# Antibody Fv designs against a thiamine-binding protein domain

The target was a bacterial thiamine-binding protein domain-containing protein.

Target sequence: MLAEFSIIPIGVGSSIGDQLAIALKIVDESGMPYKVNPMGTVVEGEWDNIMNLIKQCRDEVMKKGDRVIISITIDDRKGKQNRIEEKVASVEKRIGKILKK

Starting Fv, with heavy (HC) and light (LC) chains each numbered sequentially: VH: EVQLVQSGAEVKKPGSSVKVSCKASGGDLSRHRMSWVRQAPGQGLEWMGAIYLRLKQINYAQKFQGRVTITADESTSTAYMELSSLRSEDTAVYYCARSLDGSFVLAYWGQGTLVTVSS VL: NFMLTQPHSVSESPGKTVTISCTRSSGSIGDNKIQWYQQRPGSAPTTVIYENDERPSGVPDRFSGSIDSSSNSASLTISGLKTEDEADYYCQSYDRYKMNFIFGGGTKLTVL

Predicted structure:
């Protein structure tokens, strides 16, 4: 399963970078495959592991704020792994060039 | 210095449960992934599951899903593994093992707990 | 989960060099770091190599680790073999997708 998610703290002003750093540290420590993008973070794993990860990120961000907006997009296909690299590589093969990653 | 001290050997009947403890000294239990690994007589190492309290991650090997419960108590620096519906095939030495920060190296091992399942 | 396959046993004479292989069944050997553990009879395992090729303090430099992407395997190499090296050796990796630790089946090293 691939999940792209973003956590946007509301009402923290210039502290948004510090809150995002907290979340990204949790993603890195989790041991799950991930890639950071400008609009969010992609993780690969099983449903319960991904949902727990997003919850832990939310809980830590909420320690320093009162409101967050969380967006989650899920691509769930049976029997697929290592899809982060494979999905980008499949597009590059189709269009015939290497994309920025 | 980190030490992992496990509870003593146990003899159990088939169908019962066992709960093995692992007391950690010299560190913060919550900041390390704690694994349980068993070894049947004459057999290899078999990972059962792990807990990482800081991230509230608990993961089990599929073979043990539904029979194993791994918990931890930060106030006593003790991890627990409970295996239910015991069978003779569950006779093994059960180890707790602790990972280094941010890695998947099992750097510290308990002394092992022999669990014997017999009628 | 992927599997790690090791030879069941290897043997070699004192002073010689032995290599124990650890082959990954699916995915790349380079996706995750490989650890090697030594286990003597009646004892808990101890780390002899971690993160592919690092030695813990106290492990002799005659123990070395490597990975080979072309064979999709890791290797533990013990040079200057001593009778005290006679033990079972396990490789270990981590399946990041399943969040599972994976052990190889183990290799009994006999020093003749």

Every structure, gain, loss and neutral result described here was computed rather than measured.

## 1. Design LC R96S

LC Arg96, in CDR-L3, hydrogen-bonded to the backbone of target Gly31 and rested against Pro33. With serine in its place, predicted affinity held about level, and the starting Fv remained the current lead. Ser96 kept only the Pro33 contact, while LC Tyr97 gained a hydrogen bond to the backbone of target Gly45, which may have offset the lost bond.

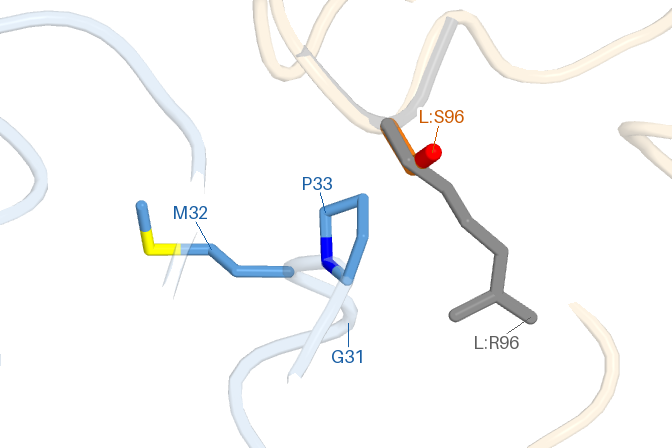
LC R96S near target Gly31, Met32 and Pro33, with the old side chain gray, the new one orange and target residues blue. Each close-up shows one of several predicted models, with close polar atoms joined by dashes; the text goes by what most predictions agree on, which may be fewer bonds.

## 2. Design LC R96Y/M99L

This design replaced both LC Arg96, which contacted target Gly31 and Pro33, and LC Met99, which lay against target Met32 and Asn49. It came out behind in the prediction and was dropped. Tyr96 touched Pro33 but made no backbone hydrogen bond, and Leu99 kept methionine's partners while adding Gly31. This pair alone could not show which mutation was responsible.

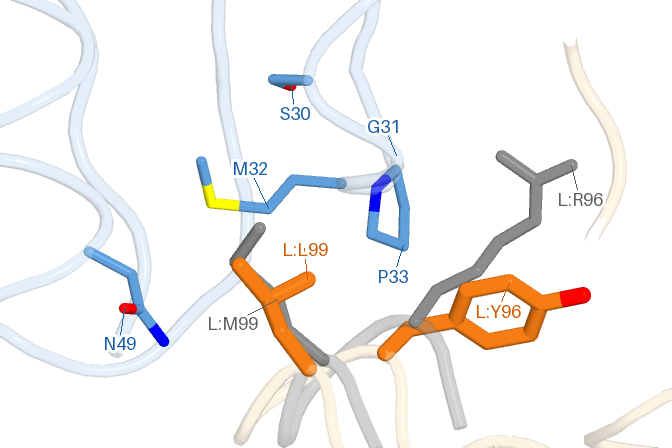
LC R96Y/M99L with target Ser30 to Pro33 and Asn49.

## 3. Design LC R96Y

Here tyrosine replaced LC Arg96, the partner of target Gly31 and Pro33, with no second mutation. Predicted affinity fell, leaving the current lead unchanged. Only the Pro33 contact survived. Serine had given up the same hydrogen bond without penalty, so the bulky ring probably fitted this spot poorly, although the contacts did not show how.

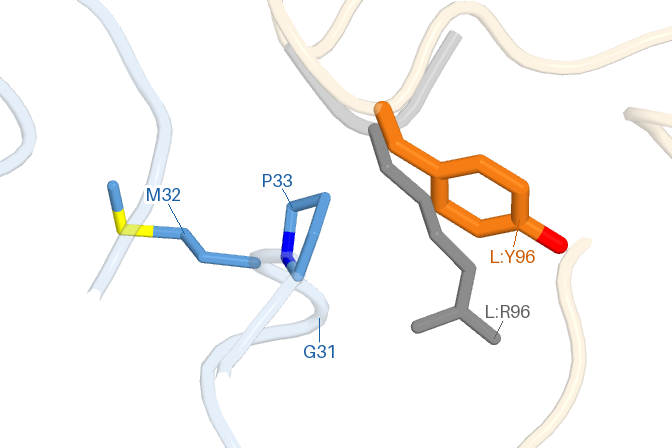
LC R96Y beside target Gly31, Met32 and Pro33.

## 4. Design HC Y52K

HC Tyr52, in CDR-H2, only grazed target Glu29. Changing it to lysine left predicted affinity essentially unchanged, and the mutation was not kept. Lys52 hydrogen-bonded to the Glu29 backbone but formed no salt bridge with the side chain. That bond may only have repaid the cost of drawing a charged group out of water.

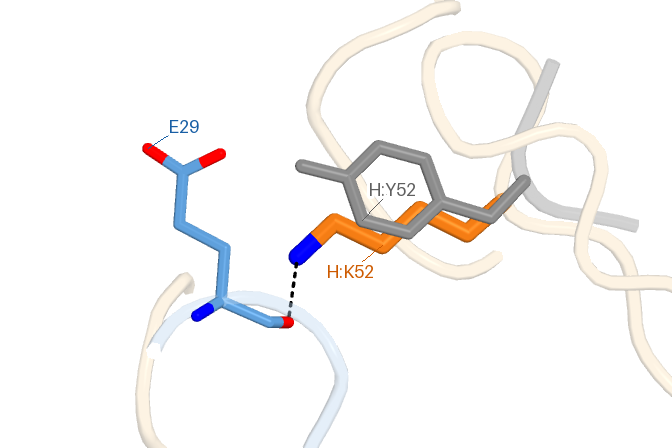
HC Y52K beside target Glu29.

## 5. Design HC N59L/F104Y

HC Asn59, in CDR-H2, hydrogen-bonded to target Asn49, and HC Phe104, in CDR-H3, covered target Gly31. The design with leucine and tyrosine at these positions roughly tied with the current lead in the prediction and was set aside.

Tyr104 stayed on Gly31 and hydrogen-bonded to the target backbone at Asp28, Glu29 and Gly31. However, Leu59 made no lasting contact, and HC Arg33 lost its bond to target Ser30. HC Asp101 paired with target Lys25 but also approached the like-charged Glu29. Gains and losses plausibly cancelled.

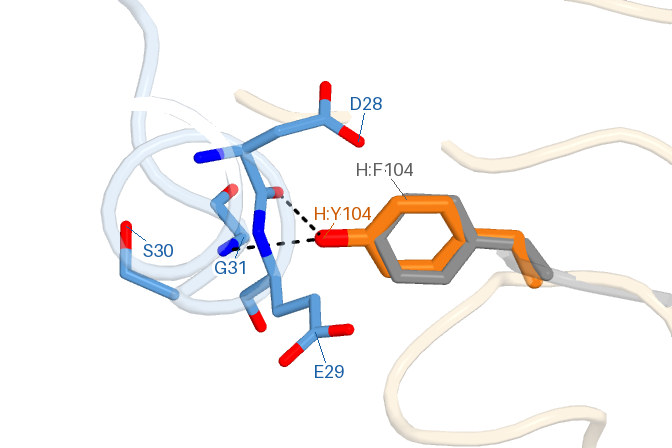
HC F104Y with target Asp28 to Gly31, the old binder superimposed on the new pose.

## 6. Design HC R54Q/S99N

HC Arg54, in CDR-H2, formed a salt bridge with target Glu29 but sat near the positive Lys25 on the same helix. HC Ser99, in CDR-H3, had no stable target contact. Predicted affinity rose when they became glutamine and asparagine, making this design the current lead.

Gln54 lay against target Gln56, while Asn99 stayed out of steady contact. HC Arg31 gained a salt bridge to target Glu60, and the backbone of HC Gly102 bonded to target Glu29. Relief of the repulsion from Lys25 may have helped, though neither mutation was tested alone.

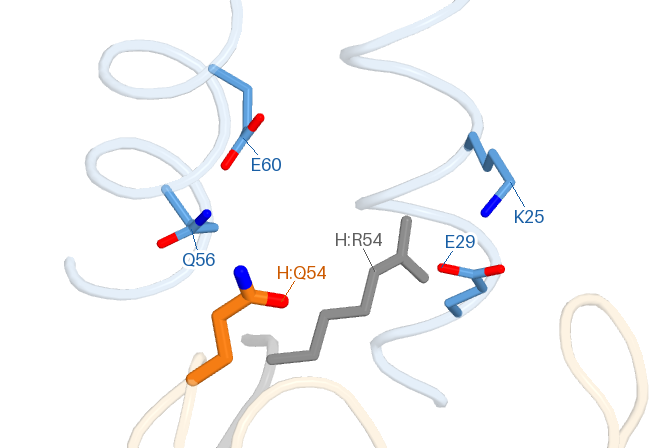
HC R54Q with target Lys25, Glu29, Gln56 and Glu60.

## 7. Design HC Y52F/V105A

These mutations removed the hydroxyl from HC Tyr52, which brushed target Glu29 and Ser30, and shortened HC Val105, a CDR-H3 residue without a consistent target partner. The design came out ahead in the prediction, and both were carried forward. Phe52 settled against Glu29, whereas Ala105 still had no partner. The ring may have seated better without its hydroxyl, but an indirect contribution from Ala105 could not be excluded.

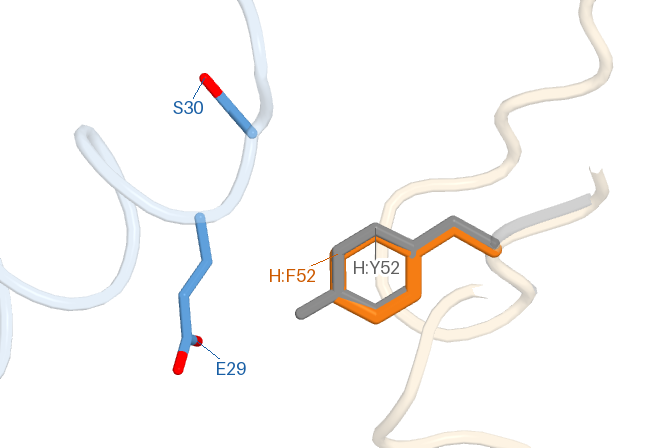
HC Y52F beside target Glu29 and Ser30.

## 8. Design HC Q54Y

HC Gln54, which touched only target Gln56, was changed to tyrosine. Predicted affinity rose, and the design became the current lead. Tyr54 spanned the target's helical residues Ile26, Gln56 and Glu60 and hydrogen-bonded to Glu60. HC Leu55 also met target Ile26, and HC Arg31 paired with target Glu29, albeit near Lys25. Tyrosine likely suited this patch because it offered a broad, uncharged ring to Ile26 and a polar tip to the carboxylate.

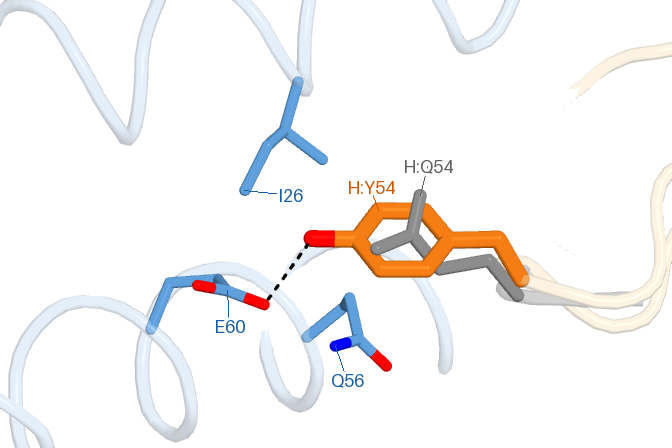
HC Q54Y with target Ile26, Gln56 and Glu60.

## 9. Design HC R33Y/F52Y

Tyrosines replaced HC Arg33, a CDR-H1 residue that bonded to the backbone of target Glu29 and Ser30, and HC Phe52, which leaned on Glu29. Predicted affinity fell sharply, and neither was kept.

Both rings lay against Ser30, and Tyr33 retained the backbone bond to that residue only. Although CDR-H2 gained backbone hydrogen bonds, HC Tyr54 lost its bond to target Glu60 and HC Leu55 left target Ile26. Two rings crowding Ser30 may have displaced these neighbors.

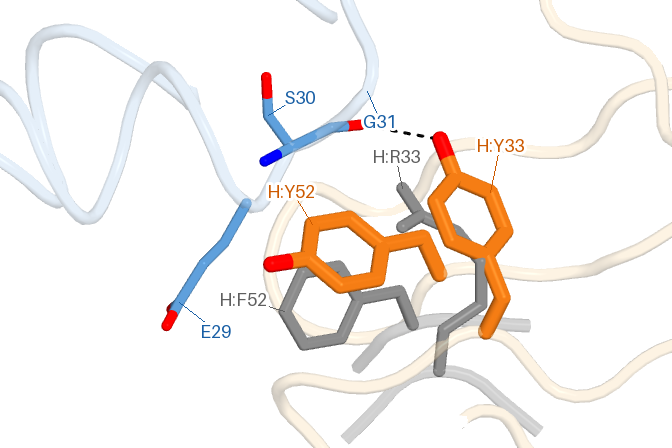
HC R33Y/F52Y with target Glu29, Ser30 and Gly31.

## 10. Design HC R31L/LC R96G

HC Arg31, in CDR-H1, formed a salt bridge with target Glu29 near Lys25. LC Arg96 was by now far more engaged than at the start: it paired with target Asp28, bonded to the backbone of Asp28 and Met32, and lay along Gly31 to Tyr34. With leucine and glycine substituted, the design came out far behind in the prediction and was discarded.

Leu31 had no lasting contact, Gly96 merely skimmed the target loop, and the binder shifted. HC Tyr54 lost its bond to target Glu60. New contacts, including a salt bridge from LC Asp31 to target Arg83, apparently could not make up for removing both arginines.

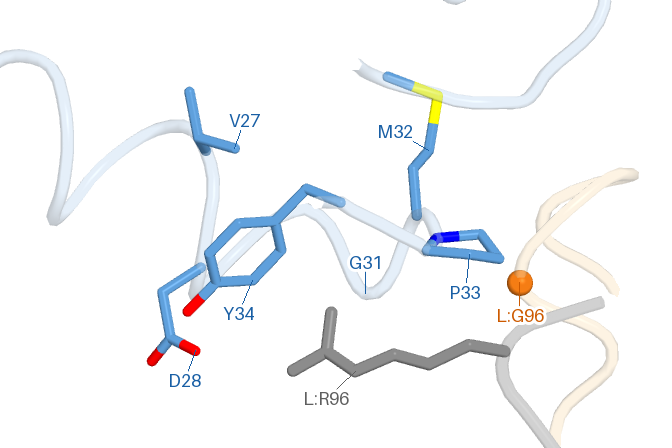
LC R96G with target Val27, Asp28 and Gly31 to Tyr34.

## 11. Design LC Y97W

LC Tyr97, in CDR-L3, sat against target Pro33, Glu44 and Arg83 and hydrogen-bonded to Glu85. Tryptophan made little difference to predicted affinity, so the current lead stood. Trp97 kept Pro33 and Glu44, exchanged Arg83 for Asn82 and lacked the Glu85 bond. This suggested that a larger aromatic surface could stand in for the hydroxyl.

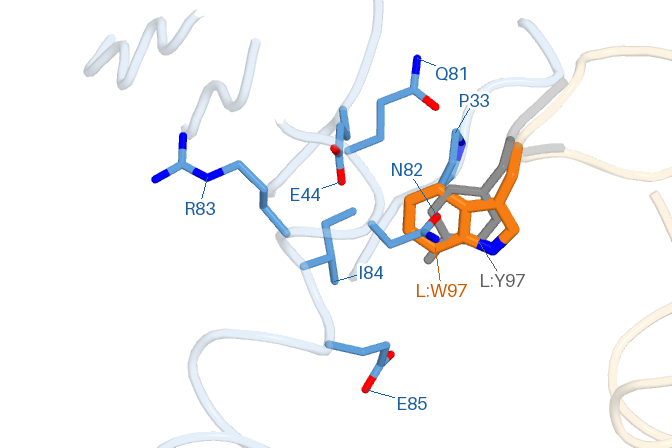
LC Y97W with target Pro33, Glu44 and Gln81 to Glu85.

## 12. Design HC N99Q/LC M99H

HC Asn99, which had no stable target contact, became glutamine, and LC Met99, which rested on target Gly31 and Met32, became histidine. In the prediction the pair came out behind, and it was not retained. Gln99 remained without a partner, and His99 touched only Met32. A rigid, polar ring may have followed the loop less well than methionine, though the HC mutation could also have mattered.

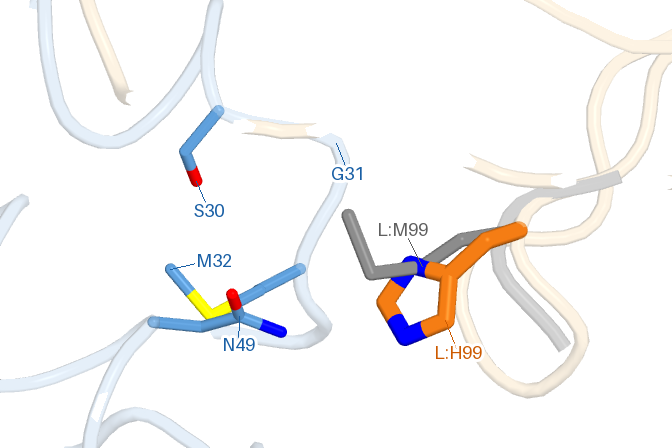
LC M99H with target Ser30, Gly31, Met32 and Asn49.

## 13. Design LC R96Q/Y97L

Glutamine replaced LC Arg96, which held target Asp28 and Gly31 to Tyr34, and leucine replaced LC Tyr97, which met target Pro33, Glu44, Arg83 and Glu85. A large fall in predicted affinity followed, and the current lead was kept.

Gln96 touched only Pro33. Leu97 reached Pro33, Glu44 and Gln81 but made no hydrogen bond. HC Arg33 and Phe52 also lost their interactions with target Glu29, and HC Tyr54 left target Ile26, suggesting that this part of CDR-L3 helped position both chains.

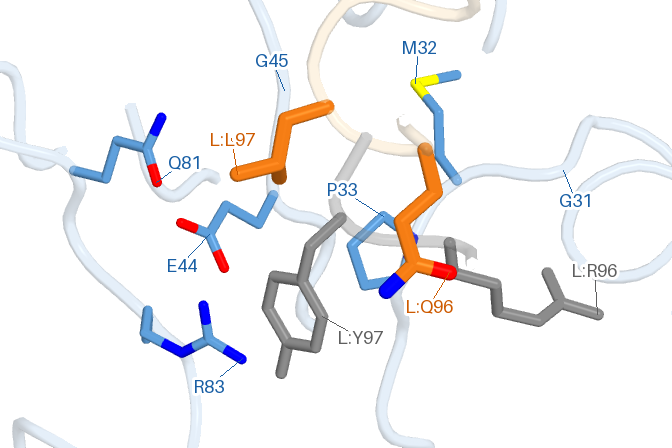
LC R96Q/Y97L with target residues including Pro33, Glu44, Gln81 and Arg83.

## 14. Design HC F104R

HC Phe104, whose ring covered target Gly31, was mutated to arginine. Predicted affinity fell, so phenylalanine stayed. Arg104 made only glancing contact with target Asp28 and Gly31, and LC Arg96 lost its salt bridge and backbone bond to Asp28. Glycine leaves the backbone exposed, which probably favored a flat aromatic ring, and the added positive charge may have disturbed Arg96.

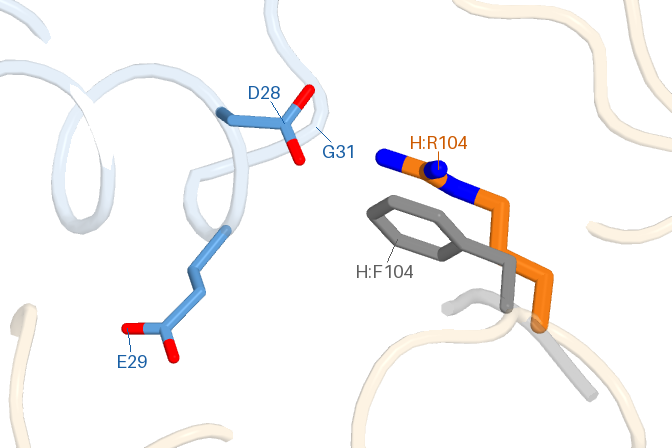
HC F104R beside target Asp28, Glu29 and Gly31.

## 15. Design HC R31Y/F104L

Tyrosine replaced HC Arg31, the salt-bridge partner of target Glu29, and leucine replaced HC Phe104 over target Gly31. This design came out far behind the current lead in the prediction. Tyr31 found no steady partner, Leu104 scarcely reached Glu29 and Gly31, and HC Phe52 came off Glu29. Losing both a charge pair and aromatic packing likely explained the drop, but their shares could not be separated.

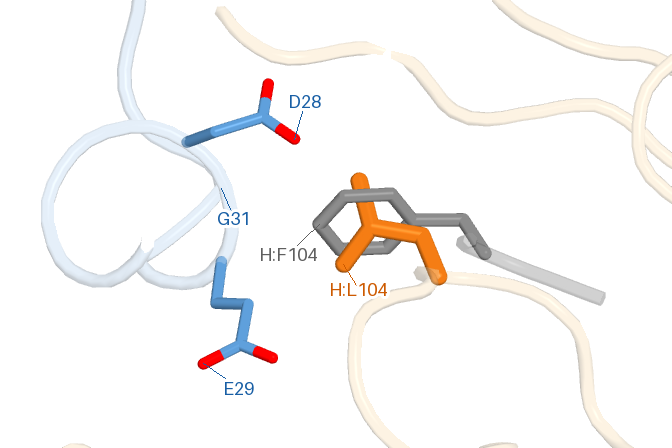
HC F104L beside target Asp28, Glu29 and Gly31.

## The overall lead and what this target favors

Design 8 was the best overall and came out far ahead of the starting Fv in the prediction, with a confidently modelled interface. It carried HC Y52F/R54Y/S99N/V105A and an unchanged LC.

Final sequence: VH: EVQLVQSGAEVKKPGSSVKVSCKASGGDLSRHRMSWVRQAPGQGLEWMGAIFLYLKQINYAQKFQGRVTITADESTSTAYMELSSLRSEDTAVYYCARNLDGSFALAYWGQGTLVTVSS VL: NFMLTQPHSVSESPGKTVTISCTRSSGSIGDNKIQWYQQRPGSAPTTVIYENDERPSGVPDRFSGSIDSSSNSASLTISGLKTEDEADYYCQSYDRYKMNFIFGGGTKLTVL

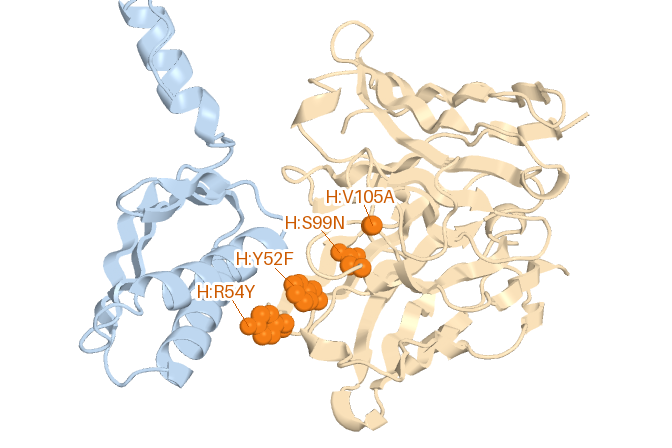
The whole final complex, with the target pale blue, the binder pale orange and side chains that differ from the start as orange spheres.

The predictions favored a binder that gripped the target's helix end and loop from Asp28 to Tyr34 and covered the adjoining Ile26, Gln56 and Glu60 patch. On that patch, the clearest preference was for tyrosine at HC 54, beside the hydrophobic HC Leu55. An aromatic ring was also favored at HC 104 over target Gly31, and either tyrosine or tryptophan served at LC 97 against target Pro33 and Glu44.

Evidence drawn mostly from paired mutations supported phenylalanine at HC 52, methionine at LC 99, and arginines at HC 31, HC 33 and LC 96 to engage target Asp28, Glu29 and the nearby backbone. HC Asn99 and Ala105 were carried along without a demonstrated role.

The predictions disfavored tyrosine at LC 96, arginine at HC 104, and combinations that stripped out well-engaged arginines. Added hydrogen bonds did not reliably raise predicted affinity, and the largest falls came when mutations also loosened contacts elsewhere in the interface.